User: The target is a biotin/lipoyl-containing protein from Bacillus cereus.

Target sequence: MAVEVVMPKLGMAMKEGIITSWNIKAGDYVSKGELIASINSEKIETEIEAPADGTVLDIAVSEDEGVPPGTVICYIGKSNEKVEVHESTNV

Starting nanobody, numbered sequentially: EVQLVESGGGLVQAGGSLRLFCAASGFTVSSYAIAWLRQAPGKRREWVALIDADGDTYYADSVKDRFTISRDNAKNTVSLQMNSLKPEDTAIYFCARLIGRSYDLWGQGTQVTVSS

Folding the sequences together gives this model.
């Protein structure tokens, strides 16, 4: 099962956060605690750390895209997990 | 033991309404952000709505103005009212507790099927 990485609520009045930069791309291996993105909301800027070890399976939110707290921004899991429905892999 | 259990799923015609319930045990729902996510066949699980500890609510654009998340602290439940349902809302719906940067506790899921 992939781990869903989530846009956090940065402040009490937050409506959306923006990914200002991604430090990773699909296929990269990350360790828990590793910096994976920078985000900004209403003058609060902070960093997102990987919540688990694994391979970045997919980046779901583009840089400069505003999304609300709770949004899944990327997926981390085993490198042999499905990345796209139509890709041919050993099952 | 901490647990979330979804209920209320079923088959409904397009344009119809359905209400889902998420019952928590072993912790107080008002102390955490609780979300609904859904997984359609062949797709990754996507976020739908969130209610945080402060009671603020957030929605994905695809469900905004059609779905309403709410919390009943006396019953220790979170619910999702789904109106104006569309076939593309067909999915398994999960409730989950958010801690830090990820959802750490998941229910088993409840199937919602919207027929055209």
């Amino acid at each position: 099962m992939a781990v869903e990485v989530v846009m956090p609520k940065l402040g009490m009045a937050m409506k959306e956060g923006i990914i200002t930069s991604w430090n990773i791309k699909a296929g990269d291996y990350v360790s828990k605690g590793e910096l994976i993105a920078s985000i900004n909301s209403e003058k609060i800027e902070t960093e997102i750390e990987a919540p688990a070890d694994g391979t970045v399976l997919d980046i779901a939110v583009s840089e400069d895209e505003g999304v609300p707290p709770g949004t899944v921004i990327c997926y981390i899991g085993k490198s042999n997990e499905k990345v796209e429905v139509h890709e041919s892999t050993n099952v | 033991e901490v647990q979330l259990v979804e209920s209320g799923g079923g088959l409904v015609q397009a344009g119809g309404s359905l209400r889902l319930f998420c019952a928590a045990s072993g912790f107080t729902v008002s102390s955490y952000a609780i979300a609904w996510l859904r997984q359609a066949p062949g797709k990754r699980r996507e976020w739908v709505a969130l209610i945080d500890a402060d009671g603020d609510t957030y929605y994905a654009d695809s469900v905004k103005d059609r779905f309403t998340i709410s919390r009943d602290n006396a019953k220790n439940t979170v619910s999702l009212q789904m109106n104006s349902l569309k076939p593309e809302d067909t999915a398994i719906y999960f409730c989950a507790r958010l801690i830090g940067r990820s959802y750490d506790l998941w229910g088993q899921g409840t199937q919602v099927t919207v027929s055209s």

Reply: All structures and binding effects here come from computation, not measurement.

User: If the starting nanobody acquires the mutation tyrosine 58 to methionine, which way is binding predicted to move?

Reply: Sharply downward. In the binder's CDR2 loop, Tyr58 hydrogen-bonds to the target's Lys9 and Met14 backbone while resting against Pro68 and Pro69. The mutant has no reliable docked structure, plausibly because methionine lacks both the flat ring and its hydroxyl.

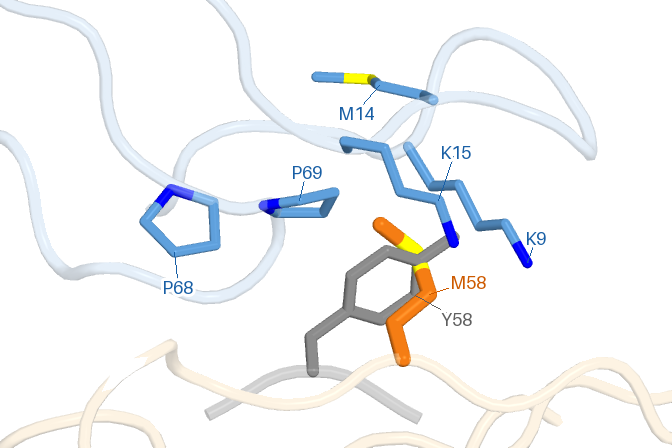
Tyrosine 58 to methionine near target Lys9, Met14, Pro68 and Pro69, with the old side chain gray, the new one orange and target residues blue. The close-ups each come from a single predicted structure, whose polar contacts are dashed; the description keeps to bonds found in a majority of the models.

User: Is predicted binding lost with tyrosine 58 to tryptophan?

Reply: Yes, it declines steeply, and the binder's placement becomes uncertain. Tryptophan is aromatic, but it is bulkier and holds its hydrogen-bond donor elsewhere, so it probably cannot both lie against the target's prolines and reach the Met14 backbone.

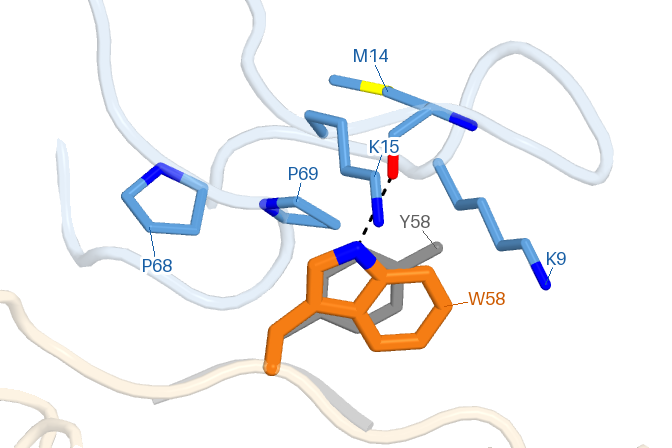
Tyrosine 58 to tryptophan, with target Lys9, Met14, Pro68 and Pro69.

User: How does tyrosine 58 to aspartate affect the computed favourability of binding?

Reply: It goes down a long way, and no convincing complex emerges. A negative charge might seem to suit the target's Lys9, but aspartate is short and offers little nonpolar surface to Pro68 and Pro69.

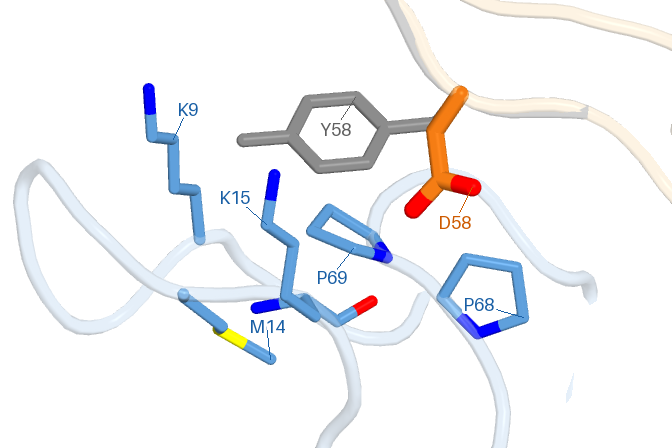
Tyrosine 58 to aspartate, overlaid on the earlier pose, with target Lys9, Met14, Pro68 and Pro69.

User: Does leucine 50 to phenylalanine raise, lower or preserve predicted binding?

Reply: It lowers it. The binder's Leu50, in CDR2, only grazes the target's Pro69 and Gly70. A larger ring could in principle fill that gap, but the mutant does not dock reliably, which suggests there is little room for one.

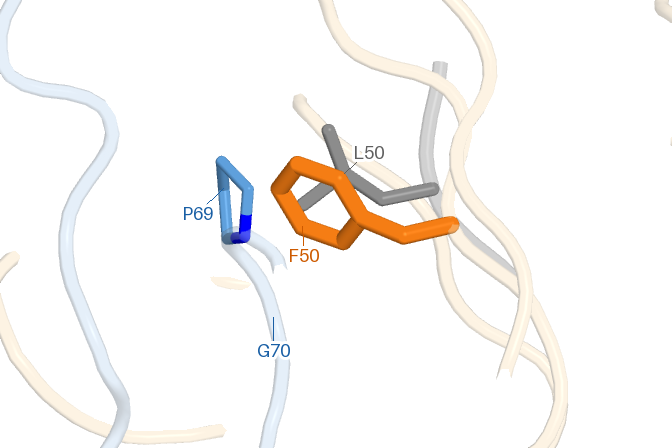
Leucine 50 to phenylalanine, with target Pro69 and Gly70.

User: Tell me plainly whether tyrosine 58 to glutamate is expected to help or harm binding.

Reply: It harms it greatly. Glutamate reaches farther than aspartate, yet the binding arrangement is again unresolved. Extra length apparently does not let a carboxylate replace a ring against the target's prolines.

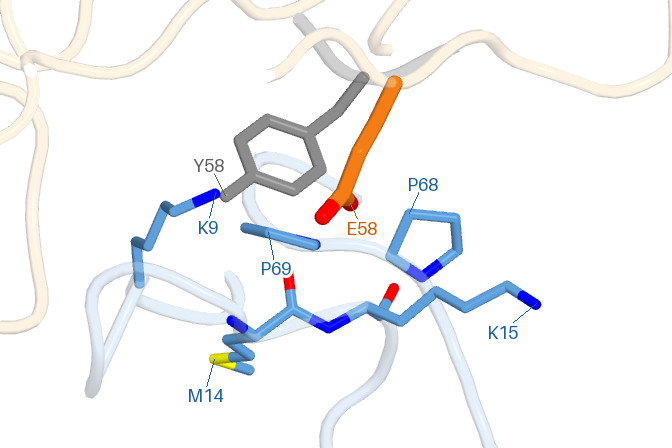
Tyrosine 58 to glutamate, with target Lys9, Met14, Pro68 and Pro69.

User: Is aspartate 52 to glutamate a predicted gain in affinity?

Reply: No, computed affinity falls. The binder's Asp52, in CDR2, forms a salt bridge with the target's Lys9, as do its neighbours Asp54 and Asp56. Glutamate keeps the charge but yields no dependable structure of the complex, so the position may be sensitive to side-chain length.

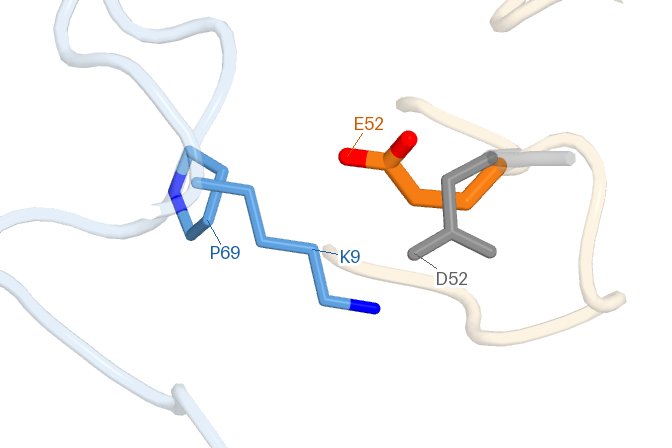
Aspartate 52 to glutamate, with target Lys9 and Pro69.

User: Suppose the best design so far takes on tyrosine 58 to proline. Where does binding go?

Reply: Far downward, most likely, with no settled position on the target. Proline cannot supply tyrosine's hydrogen bonds to the target's Lys9 and Met14, and its constrained backbone may also distort this stretch of the binder.

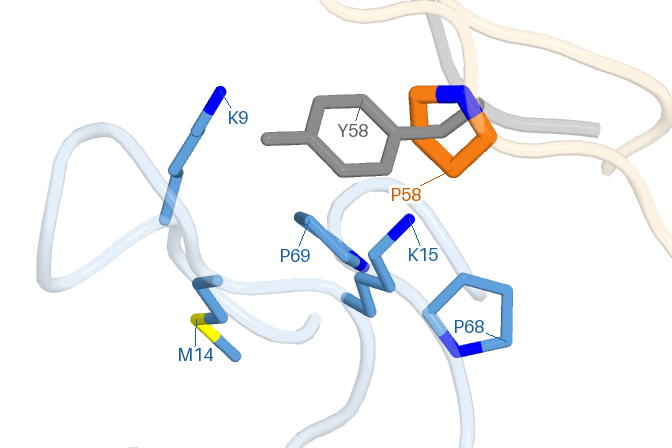
Tyrosine 58 to proline, with target Lys9, Met14, Pro68 and Pro69.

User: Is any binding lost with tyrosine 58 to glutamine?

Reply: Yes, much of it is predicted to go, and the docking is unreliable. Glutamine can donate and accept hydrogen bonds, so polarity alone seems insufficient. Tyrosine's advantage is probably a polar tip held in place by a rigid ring that also covers the target's prolines.

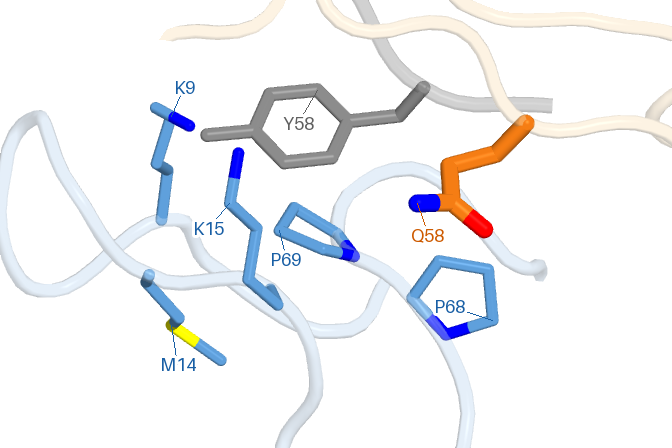
Tyrosine 58 to glutamine, with target Lys9, Met14, Pro68 and Pro69.

User: What does tyrosine 103 to asparagine do to the modelled favourability of binding?

Reply: It drops substantially. In the binder's CDR3 loop, Tyr103 leans on the target's Val6 and hydrogen-bonds to the Gly70 backbone. The mutant cannot be placed with confidence, and asparagine is likely too short and polar to do both jobs.

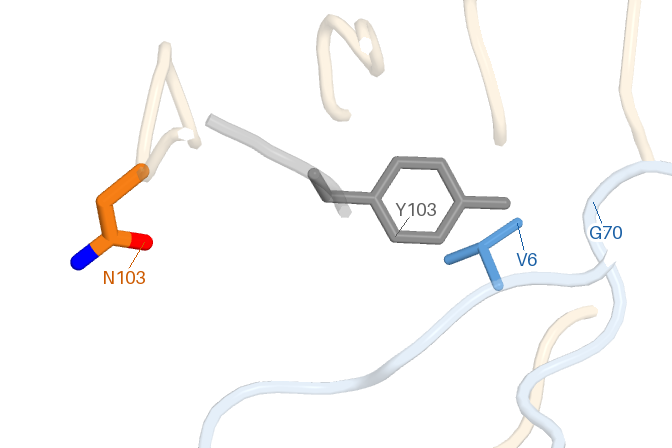
Tyrosine 103 to asparagine, overlaid on the earlier pose, with target Val6 and Gly70.

User: Would aspartate 52 to lysine raise, lower or preserve binding?

Reply: It lowers predicted binding severely, leaving no trustworthy complex. The mutation replaces a salt-bridge partner of the target's Lys9 with a long, positively charged side chain. Repulsion and crowding could both contribute.

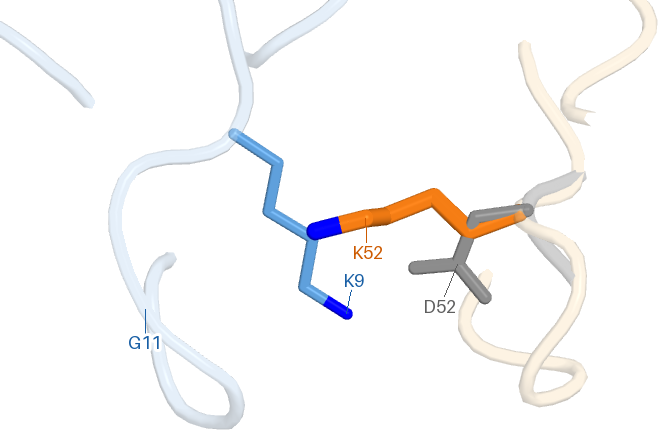
Aspartate 52 to lysine, overlaid on the earlier pose, with target Lys9 and Gly11.

User: Does aspartate 54 to tryptophan help or harm?

Reply: It does considerable harm to predicted binding. The binder's Asp54 is part of the acidic CDR2 cluster around the target's Lys9. Tryptophan removes that charge and adds a large ring, and with no clear docked arrangement, the two effects cannot be separated.

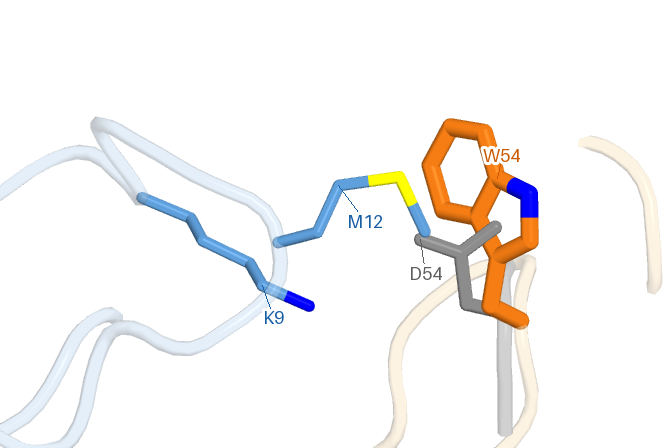
Aspartate 54 to tryptophan, overlaid on the earlier pose, with target Lys9 and Met12.

User: Does aspartate 52 to proline bring a gain in affinity?

Reply: No, expected affinity is greatly reduced, and the binder finds no definite seat. Proline cannot form the salt bridge to the target's Lys9. It also restricts the backbone, which may disturb the loop that presents Asp54 and Asp56.

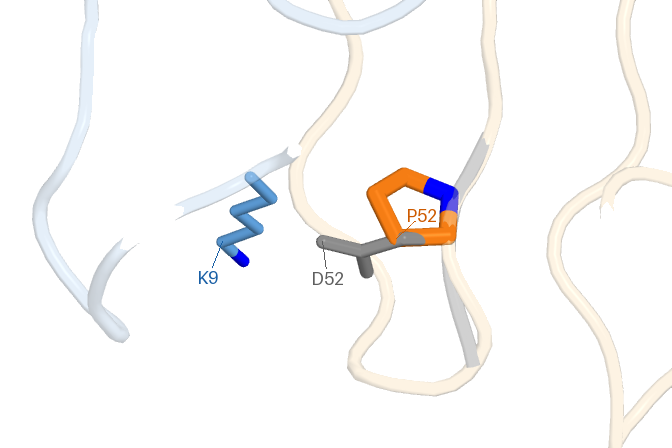
Aspartate 52 to proline, overlaid on the earlier pose, with target Lys9.

User: If the best design so far acquires isoleucine 99 to alanine, which direction does binding move?

Reply: Upward, according to the prediction. Neither isoleucine nor alanine at this CDR3 position makes lasting contact with the target, so contacts do not explain the gain. A smaller side chain might let the loop settle more easily. This mutant becomes the best design so far, and Ala99 carries forward.

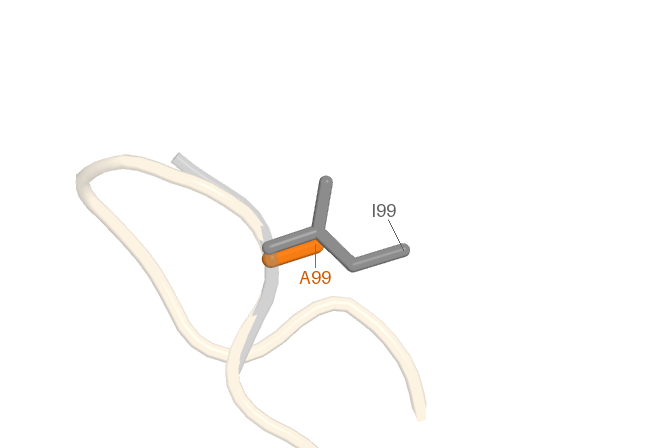
Isoleucine 99 to alanine, with no target residue near enough to draw.

User: Is binding lost with arginine 101 to asparagine?

Reply: No, the prediction is a large gain. Both residues at this CDR3 position make a backbone-to-backbone hydrogen bond with the target's Val6 and nestle against Pro8 and Ile48. Arginine also hydrogen-bonds to the target's Glu47 backbone, whereas asparagine bonds to that of Glu49.

Elsewhere, the binder's Tyr58 gains contact with the target's Lys15, and Tyr103 now presses against Gly70. The compact amide may let the whole binder sit more snugly. The best design so far now carries Ala99 and Asn101.

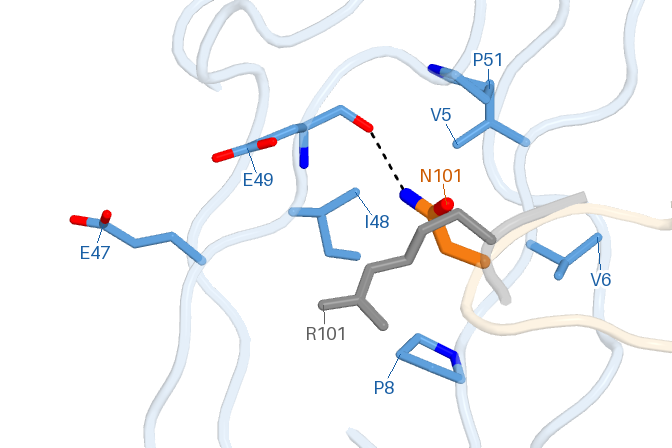
Arginine 101 to asparagine, with target Val6, Pro8, Glu47, Ile48 and Glu49.

User: How is the favourability of binding affected by asparagine 101 to isoleucine?

Reply: It goes down sharply in the prediction. Isoleucine keeps the backbone bond to the target's Val6 and the contact with Pro8, but touches Pro51 instead of Ile48 and loses the hydrogen bond to Glu49. The added contacts of the binder's two tyrosines with Lys15 and Gly70 also disappear. Asparagine's benefit therefore seems to need polarity as well as compactness.

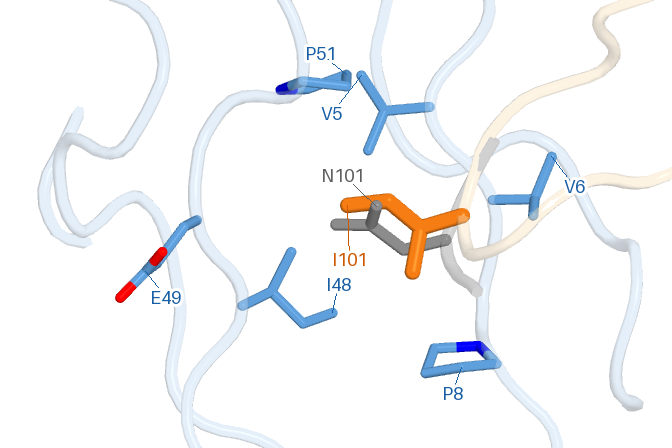
Asparagine 101 to isoleucine, with target Val6, Pro8, Ile48, Glu49 and Pro51.

User: Does tyrosine 58 to isoleucine raise, lower or preserve binding?

Reply: It lowers modelled binding heavily. In the best design so far, Tyr58 lies against the target's Lys9, Lys15, Pro68 and Pro69 and hydrogen-bonds to the Met14 backbone. Isoleucine retains only Pro69.

Although the binder's Asp52 gains packing against Lys9, its Arg45 loses a backbone hydrogen bond to the target's Tyr75, Trp47 parts from Thr71, and Asn101 from Ile48. These scattered losses suggest that Tyr58 steadies the whole interface.

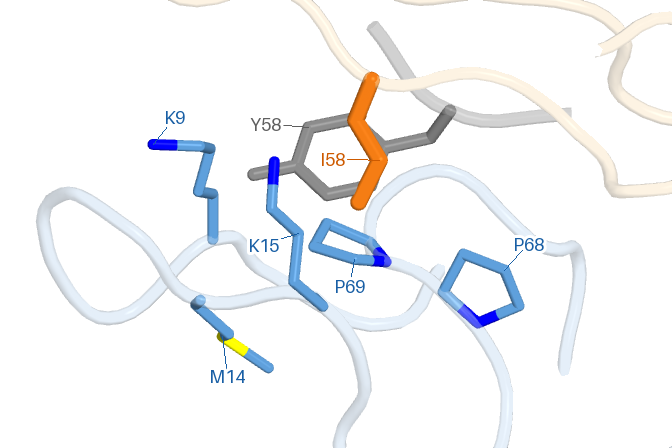
Tyrosine 58 to isoleucine, with target Lys9, Met14, Lys15, Pro68 and Pro69.

User: Plainly, does aspartate 52 to threonine help or harm?

Reply: Neither, really: predicted binding stays about level. Threonine trades the salt bridge for simple contact with the target's Lys9. The binder's Leu50 gains contact with Pro69, while Asn101 loses Pro8. Given the glutamate, lysine and proline mutants, a short side chain that leaves the backbone unstrained may matter more than charge, though those mutants lack Ala99 and Asn101. Asp52 stays.

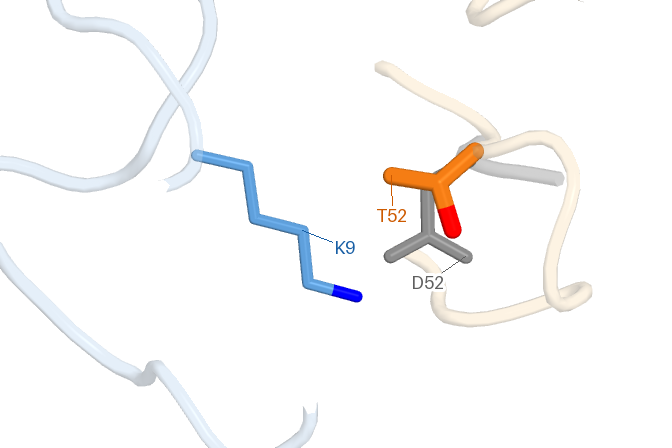
Aspartate 52 to threonine, with target Lys9.

User: With Ala99 and Asn101 in place, is tyrosine 58 to methionine a gain-of-affinity mutation?

Reply: No, it greatly reduces predicted affinity. This time methionine can be placed, and it touches the target's Pro68 and Pro69, but the contacts with Lys9 and Lys15 and the hydrogen bond to Met14 are gone. Covering the prolines is apparently only part of tyrosine's job.

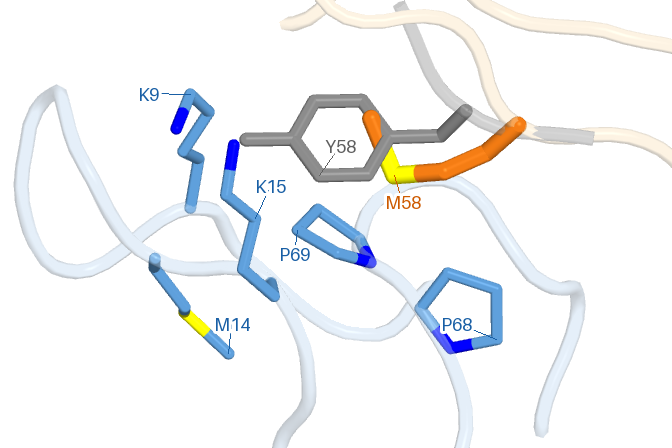
Tyrosine 58 to methionine, with target Lys9, Met14, Lys15, Pro68 and Pro69.

User: Which design is best overall?

Reply: The one combining isoleucine 99 to alanine with arginine 101 to asparagine. It is predicted to bind far better than the starting nanobody, with moderate confidence in the modelled interface.

Its sequence is: EVQLVESGGGLVQAGGSLRLFCAASGFTVSSYAIAWLRQAPGKRREWVALIDADGDTYYADSVKDRFTISRDNAKNTVSLQMNSLKPEDTAIYFCARLAGNSYDLWGQGTQVTVSS

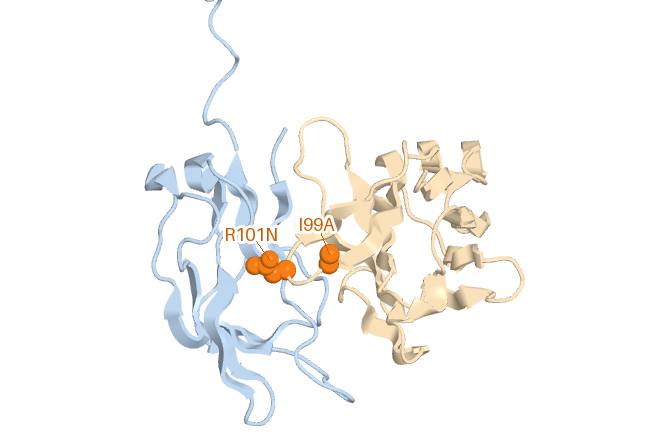
The final complex, with the target pale blue, the binder pale orange and the mutated side chains as orange spheres.

User: What does this target want from a binder?

Reply: In CDR2, the predictions favour tyrosine at 58, with its ring against the target's Pro68 and Pro69 and a hydrogen bond to the Met14 backbone. Nearby, the binder's Asp52 and Asp56 pair with the target's Lys9, although threonine serves about as well at 52.

In CDR3, they favour a small residue at 99 and a compact amide at 101 that reaches the target's Glu49 backbone while its own backbone pairs with Val6. Tyrosine at 103 bridges the target's Val6 and Gly70.

The framework adds contacts that no mutant probes directly. The binder's Arg44 rests on Leu57 and Tyr75, Arg45 and Trp106 meet Glu4, and Trp47 covers Pro68, Gly70 and Thr71.

The predictions argue against replacing either tyrosine, putting bulky aromatics at 50 or 54, using long side chains or proline at 52, or swapping the amide at 101 for a branched hydrophobic group.